# Designing a minibinder against a Zoogloea DUF4136 protein

The target is a DUF4136 domain-containing protein from Zoogloea sp. Its site combines valine-bearing strands, acidic loops and the end of the chain.

Target sequence: MLILTTASSAACTGSQDENFDTFFARFSTSMSFALSRMPPVVPSSRVVDGKDEPVTVQTRTSRAEFRRAGTLESQMRRNGLKAQKVRESATVVEVVIVRPDTDWQVSYSFGLKARCWYLRRIDDPSL

Starting binder, 79 residues: MTKEEEMRKLVKKIIYKLDKIMRLNPEAKVPLLGAYKLLVKMAEGEKITKEELEAYKDNFKKFEDVLELFEELIEVVGQ

The two are predicted to dock like this:
């Protein structure tokens, strides 16, 4: 299928930006789609106990690590998590996956690039 | 670790966790904000009694993961 690959790779075609809610639903349910919308290594952070206070440490999340965790939808279903947008603009959306009534949360920041949404950062402030 | 160091570390850890809960769950401010403010004063050096802390214990009942740390703090203060 010569043109199938090129046509499929143009998922964000046309003159309008991709709708974030539609993108996020697909990102959350399809591992192959999610992996296509992130760099090979996603800049990340986590929080650890420091000597006197919690400390944020910069780290990295590979596509392999993301795949091993399973899709966001499966993680949310399995662990009773909820997604909520905590920041939304024309070009940036931050979604936090949270276990209600706890400090367990992971932030996924998305950016609009060439009319398509991409995962830019994963930040885990859970302690 | 000394009692003072243990207490200070616990206070800062609880403050951190409460801030994360309240930012994502605004309704949690109703039971938790008072305890949060008290712990901030404690971190700033104000002497807070075991009894003052215990007055907030029931406010944490829904937040089991942070309640464990709060109970630990009460025990350290009571030593």
């Amino acid at each position: 299928m010569l043109i199938l690959t090129t046509a499929s790779s143009a998922a964000c075609t046309g003159s309008q930006d991709e709708n974030f809610d539609t993108f996020f639903a697909r990102f959350s349910t399809s591992m192959s789609f999610a992996l296509s919308r992130m760099p090979p290594v996603v800049p990340s952070s986590r929080v650890v106990d420091g000597k006197d206070e919690p400390v944020t440490v910069q780290t990295r999340t590979s596509r392999a690590e993301f795949r091993r965790a399973g899709t966001l939808e499966s993680q949310m279903r399995r662990n009773g998590l909820k997604a909520q947008k905590v920041r939304e603009s024309a070009t940036v959306v931050e979604v936090v996956i949270v276990r209600p009534d706890t400090d367990w949360q992971v932030s996924y920041s998305f950016g609009l690039k060439a009319r398509c949404w991409y995962l830019r950062r994963i930040d885990d402030p859970s302690l | 670790m000394t009692k003072e160091e243990e207490m200070r570390k616990l206070v800062k850890k609880i403050i951190y966790k409460l801030d994360k809960i309240m930012r994502l769950n605004p309704e949690a401010k109703v039971p938790l904000l008072g305890a949060y403010k008290l712990l901030v004063k404690m971190a700033e050096g104000e002497k807070i009694t075991k009894e003052e802390l215990e007055a907030y214990k029931d406010n944490f009942k829904k937040f089991e993961d942070v309640l464990e740390l709060f109970e630990e703090l009460i025990e350290v203060v009571g030593q």

All structures and outcomes here are computed predictions, not experimental measurements. Each trial introduces mutations into the parent sequence, meaning the best binder so far, and is compared with it.

## Helix 1 and the target's C-terminus

Trial 1 changes Arg8 to Met and Lys13 to Gln, and is computed to be strongly unfavorable. In the parent sequence, binder Lys13 forms a salt bridge with target Asp49 and rests against target Leu127, while binder Arg8 only grazes target Asp52. The variant cannot be placed reliably, perhaps because it gives up positive charge beside an acidic surface.

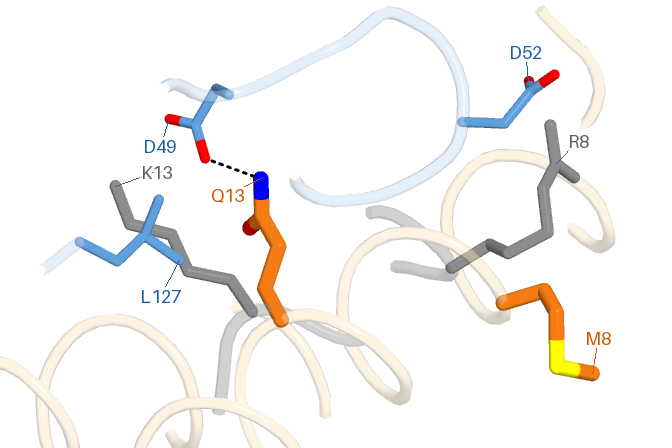
Lys13 to Gln and Arg8 to Met near target Asp49, Asp52 and Leu127, with old side chains gray, new ones orange and target residues blue. Each close-up shows one of several predicted models, with close polar atoms joined by dashes; some don't hold up in repeat predictions, and the text doesn't count them.

In trial 2, Tyr16 to His with Lys20 to Leu is computed to be favorable. Binder His16 keeps the tyrosine's contacts with target Val47, Pro54 and Leu127, and its hydrogen bond to the target's Pro125 backbone. Binder Leu20 still touches target Asp103 and now reaches target Gln105 and Pro125, with a backbone hydrogen bond to Gln105. This broader fit may explain the gain, although neither mutation is tested alone. Both carry forward.

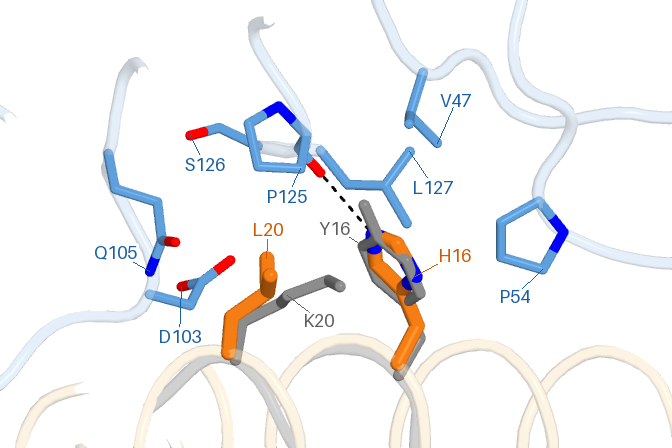
Tyr16 to His and Lys20 to Leu among target Val47, Pro54, Asp103, Gln105, Pro125 and Leu127.

Lys12 to Gln, Lys13 to Leu and Asp65 to Asn make up trial 3, which is computed to be unfavorable. The lysines' salt bridges to target Glu53 and Asp49 disappear, and binder His16 loses touch with target Leu127. On binder helix 4, Asn65 replaces a like-charge approach to target Asp103 with a hydrogen bond, apparently too little compensation.

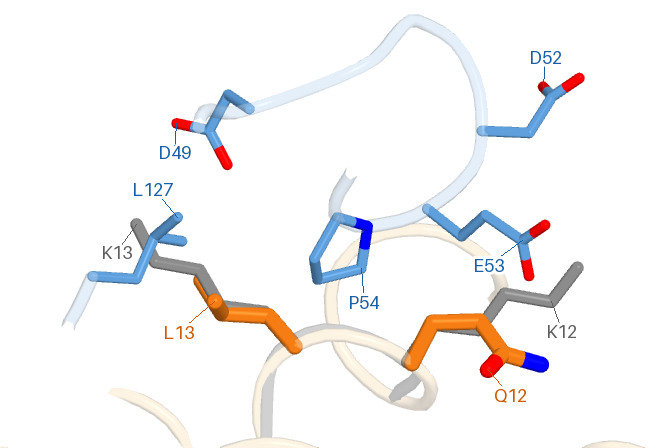
Lys12 to Gln and Lys13 to Leu beside target Asp49, Glu53 and Leu127.

## The strand surface and neighboring loops

Trial 4, Leu24 to Glu with Phe63 to Gln, is computed to be highly unfavorable. Binder Leu24, at the end of helix 1, ordinarily lies on target Val96, Val98 and Gln105, and binder loop residue Phe63 leans on target Asp101. No dependable complex emerges. Pressing a carboxylate against valines would strip away its water without supplying a charged partner.

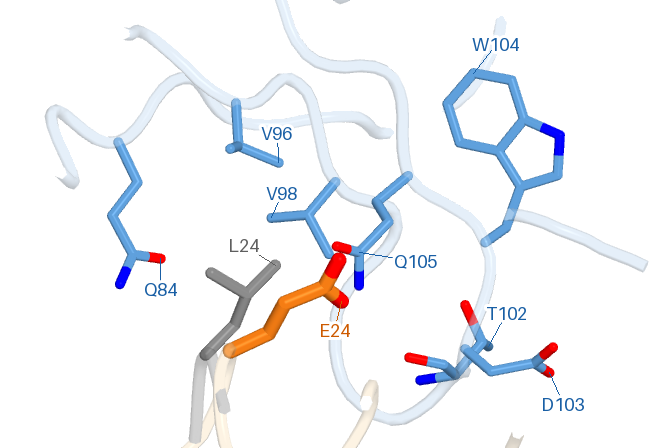
Leu24 to Glu, overlaid on the parent pose, near target Val96, Val98 and Gln105.

Trial 5 combines Lys12 to Phe, Lys13 to Arg and His16 to Asn, with a strongly unfavorable computed result. Its binding geometry is uncertain. Phenylalanine cannot keep the salt bridge to target Glu53, and asparagine may cover target Val47, Pro54 and Leu127 less well than the histidine ring does.

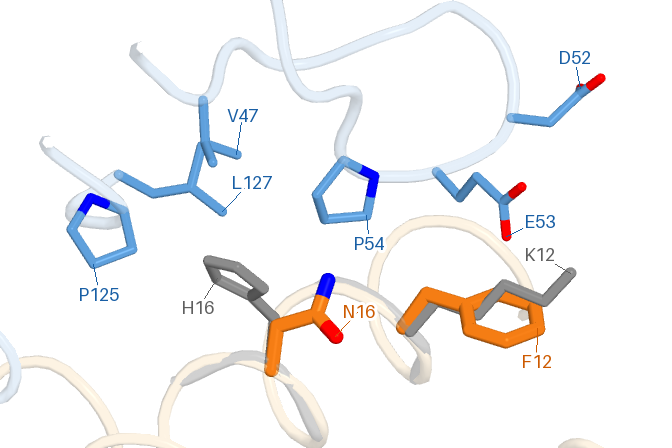
His16 to Asn and Lys12 to Phe, overlaid on the parent pose, near target Val47, Glu53, Pro54 and Leu127.

Leu24 to Lys and Lys62 to Phe, in trial 6, are computed to be very unfavorable. The prediction settles on no trustworthy arrangement. Binder Lys62 only brushes target Asp101 in the parent sequence, so the likelier cause is the charge brought up to target Val96 and Val98, this time a positive one.

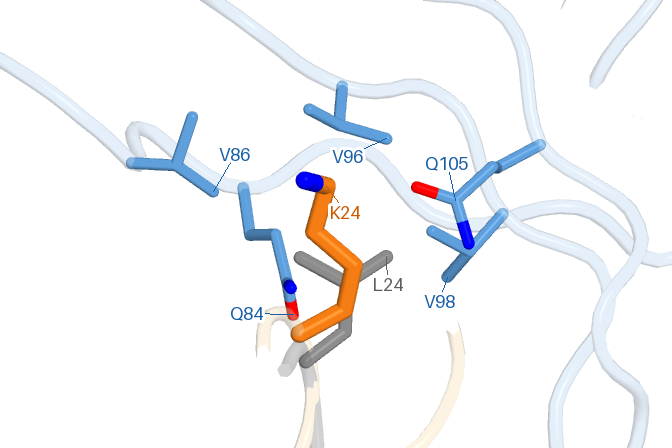
Leu24 to Lys facing target Val86, Val96, Val98 and Gln105.

For trial 7, Lys12 to His with Leu24 to Asp, the computed effect is again strongly unfavorable. The variant has no reliable placement. It gives up the lysine paired with target Glu53, and its short, charged aspartate seems a poor substitute for leucine on the target's valines.

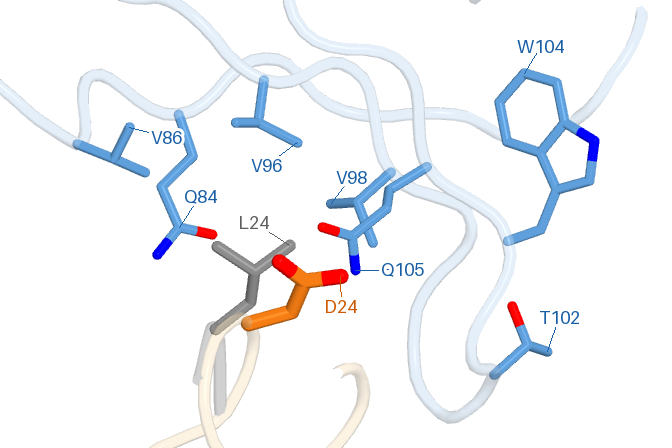
Leu24 to Asp, overlaid on the parent pose, near target Val96, Val98 and Gln105.

## Early helix 1 and the target's Asp52–Glu53 loop

Trial 8 introduces Glu6 to Lys, Lys12 to Tyr and Pro31 to Leu, and is computed to be favorable. Binder Tyr12 trades the salt bridge with target Glu53 for contact across target Asp52 and Glu53. Binder positions 6 and 31 make no persistent target contact before or after. They could help indirectly, by making the binder more positive and by removing a proline from helix 2, so the ring cannot take sole credit. All three join the parent sequence.

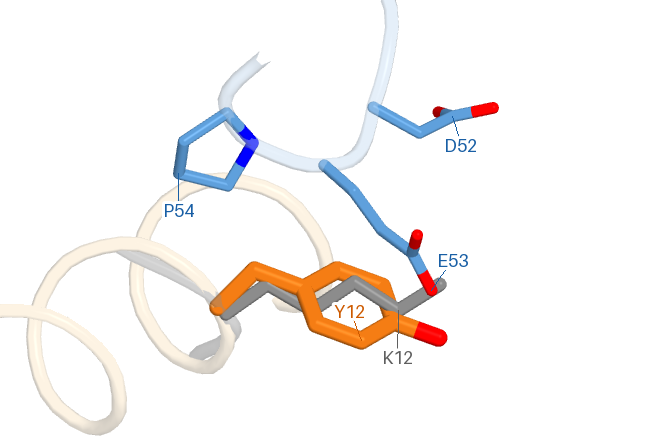
Lys12 to Tyr beside target Asp52, Glu53 and Pro54.

In trial 9, Tyr12 to Thr plus Leu20 to Ala is computed to be highly unfavorable. Both side chains shrink, and the binder's position becomes uncertain. Threonine probably covers less of target Asp52 and Glu53, while alanine lacks leucine's reach across target Asp103, Gln105 and Pro125.

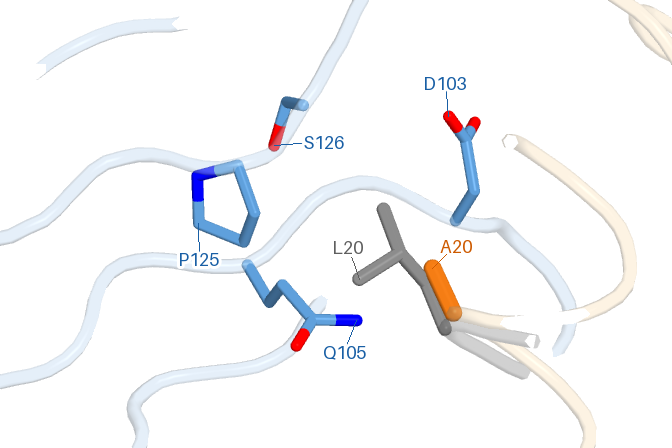
Leu20 to Ala near target Asp103, Gln105 and Pro125.

Arg8 to His with Glu64 to Lys, trial 10, is computed to be favorable. Binder Arg8, which by now forms a salt bridge with target Asp52, gives way to a histidine that lies against that residue. Binder position 64 has no lasting target contact in either form, but its charge reversal may suit the acidic site at a distance. Both mutations are kept.

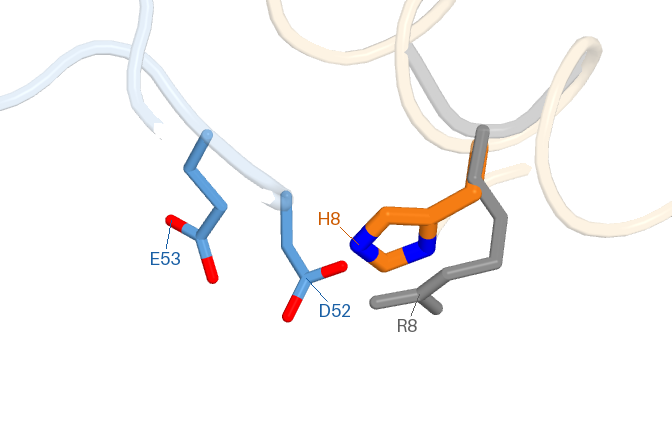
Arg8 to His beside target Asp52 and Glu53.

Trial 11 changes Tyr12 to Val and Phe63 to Ile, a pair computed to be strongly unfavorable. The rings that meet target Glu53 and Asp101 become smaller, beta-branched side chains, and no credible docking results. Lost contact area is a plausible cause, and valine is also a modest helix former.

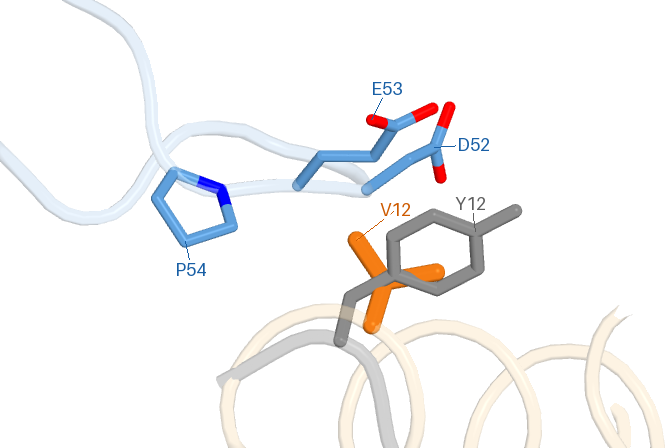
Tyr12 to Val, overlaid on the parent pose, near target Asp52, Glu53 and Pro54.

## Around the target's Asp101–Asp103 loop

Together, His8 to Lys, Lys13 to Arg and Ile21 to Met are computed to be very unfavorable in trial 12. Local contacts do not explain this: binder Arg13 and Met21 keep their predecessors' partners, and binder Lys8 adds a salt bridge to target Asp52. Elsewhere, binder Arg23 gains one to target Glu94. However, binder Lys17 and Leu24 lose their hydrogen bonds to target Leu127 and Gln84, respectively, and binder Leu20 leaves target Asp103, suggesting that the helix sits differently.

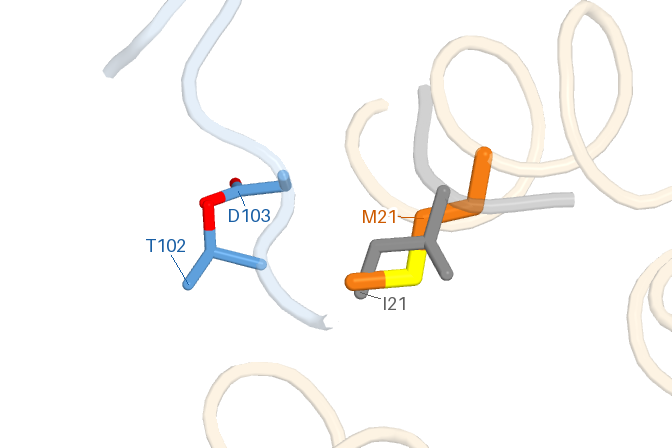
Ile21 to Met against target Thr102 and Asp103.

Trial 13, Lys17 to Arg with Lys62 to Ala, is computed to be strongly unfavorable. In the parent sequence, binder Lys17 pairs with target Asp103 and hydrogen-bonds to the target's Leu127 backbone, while binder Lys62 pairs with target Asp101. The variant's interface is unresolved. Alanine cannot form a salt bridge, and arginine's bulkier tip may fit poorly despite retaining the charge.

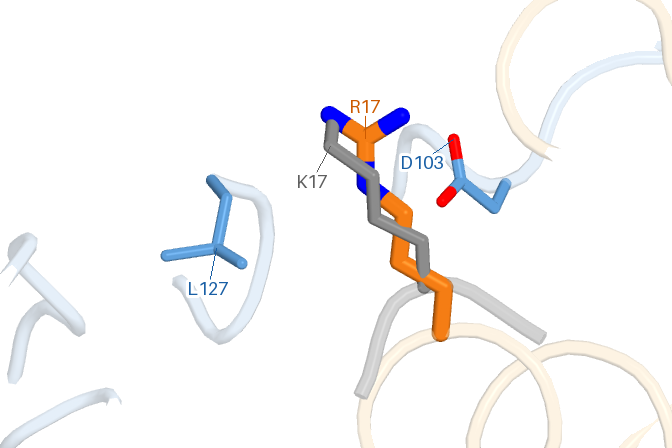
Lys17 to Arg near target Asp103 and Leu127.

With Tyr12 to Pro and Lys62 to Glu, trial 14 is computed to be highly unfavorable. No clear binding mode appears, and either mutation could be responsible. Proline removes the aromatic ring from target Glu53 and may distort helix 1, while glutamate would repel target Asp101.

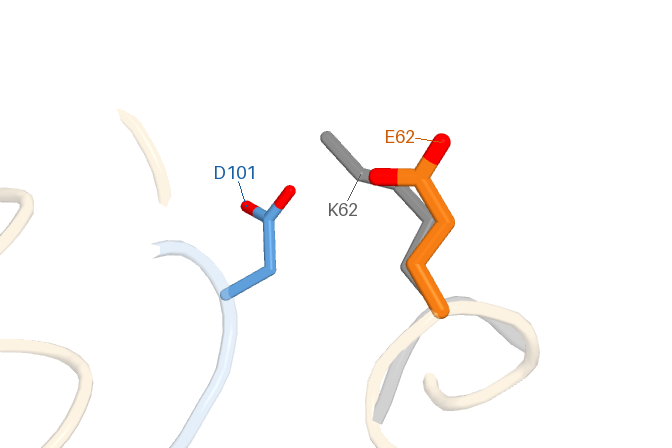
Lys62 to Glu, overlaid on the parent pose, beside target Asp101.

Trial 15 takes Leu20 to Glu and Ile21 to Phe, with a very unfavorable computed outcome. Both parent residues touch target Asp103, and the new contacts cannot be assigned reliably. Glutamate would bring a like charge to that aspartate, and phenylalanine may crowd target Thr102 and Asp103.

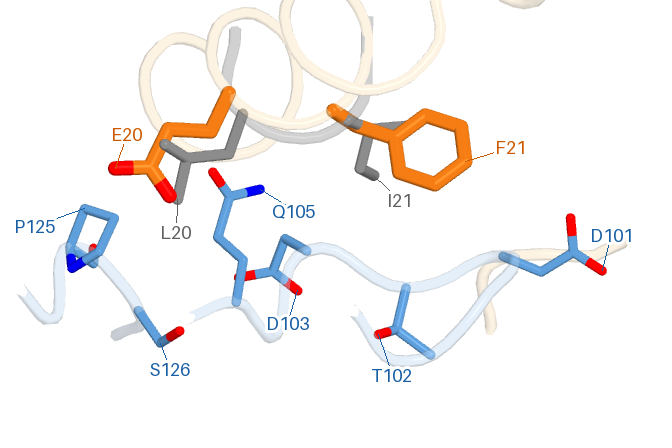
Leu20 to Glu and Ile21 to Phe, overlaid on the parent pose, near target Thr102, Asp103, Gln105 and Pro125.

## Along the contact face of helix 1

Leu24 to Tyr with Asn25 to His is computed to be unfavorable in trial 16. Binder Tyr24 keeps target Val96 and Gln105 and reaches Val86, but loses Val98 and Gln84, including the backbone hydrogen bond. Binder position 25 merely shifts a glancing contact from target Asp101 to Thr102. The setback is milder than in trials with a charge at position 24, suggesting that the patch tolerates a ring but fits leucine better.

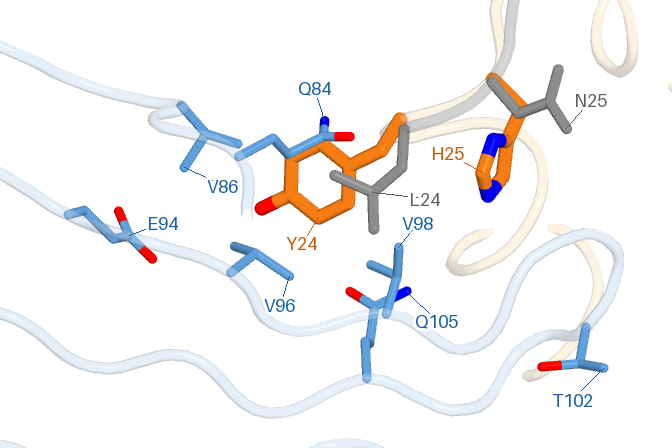
Leu24 to Tyr and Asn25 to His among target Gln84, Val86, Val96, Val98 and Thr102.

Trial 17 reverts His8 to Arg and Leu20 to Lys, and is computed to be strongly unfavorable. Binder Lys20 keeps its contact with target Pro125 and backbone hydrogen bond to target Gln105, but no longer nestles against target Asp103 and Gln105. Binder Lys17 and Leu24 also lose their hydrogen bonds to target Leu127 and Gln84. New salt bridges from binder Arg8 and Arg23 to target Asp52 and Glu94 apparently cannot offset the looser central fit.

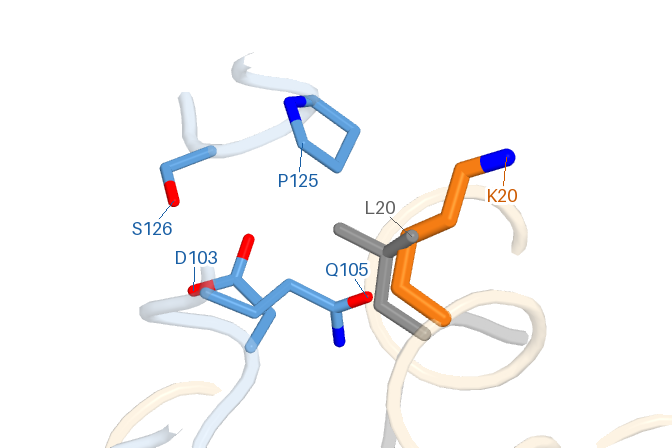
Leu20 to Lys near target Asp103, Gln105 and Pro125.

In trial 18, Lys13 to Gln, Asn25 to His and Val66 to Leu are computed to be highly unfavorable. Binder Gln13 still touches target Leu127 but offers target Asp49 only a hydrogen bond. Binder positions 25 and 66 have marginal contacts at most. Although binder Lys62 gains contact with target Asp101, binder Lys17 loses its bond to the target's Leu127 backbone. That loss and the missing salt bridge are plausible causes.

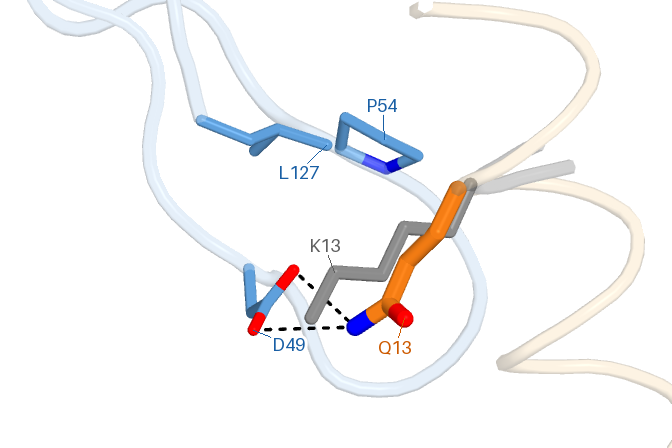
Lys13 to Gln beside target Asp49, Pro54 and Leu127.

## The whole interface

The best design comes from trial 10. It carries Glu6 to Lys, Arg8 to His, Lys12 to Tyr, Tyr16 to His, Lys20 to Leu, Pro31 to Leu and Glu64 to Lys. It is computed to be far more favorable than the start, with a confidently predicted interface.

Final binder: MTKEEKMHKLVYKIIHKLDLIMRLNPEAKVLLLGAYKLLVKMAEGEKITKEELEAYKDNFKKFKDVLELFEELIEVVGQ

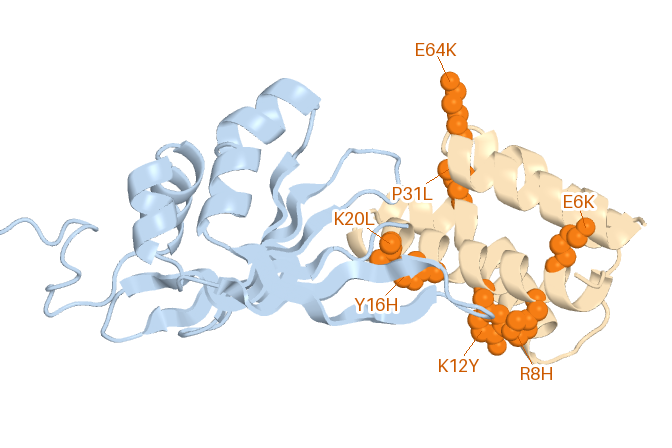
The final complex, with the target pale blue, the binder pale orange and side chains that differ from the start as orange spheres.

Because mutations always come in groups, preferences at single positions are inferences. The predictions favor a helix with leucine at binder position 20, against target Gln105 and Pro125, and at position 24, against target Val96 and Val98, with binder Ile21 alongside. They favor rings at binder positions 8, 12, 16 and 63, and lysines at 13, 17 and 62 opposite target Asp49, Asp103 and Asp101, respectively.

The predictions argue against charge at binder positions 20 and 24, shrinking the side chains at 12 and 20, and replacing those lysines, even with arginine at 13 or 17. They favor preserving the central fit, including the bond from binder Lys17 to target Leu127, over adding salt bridges at the edges.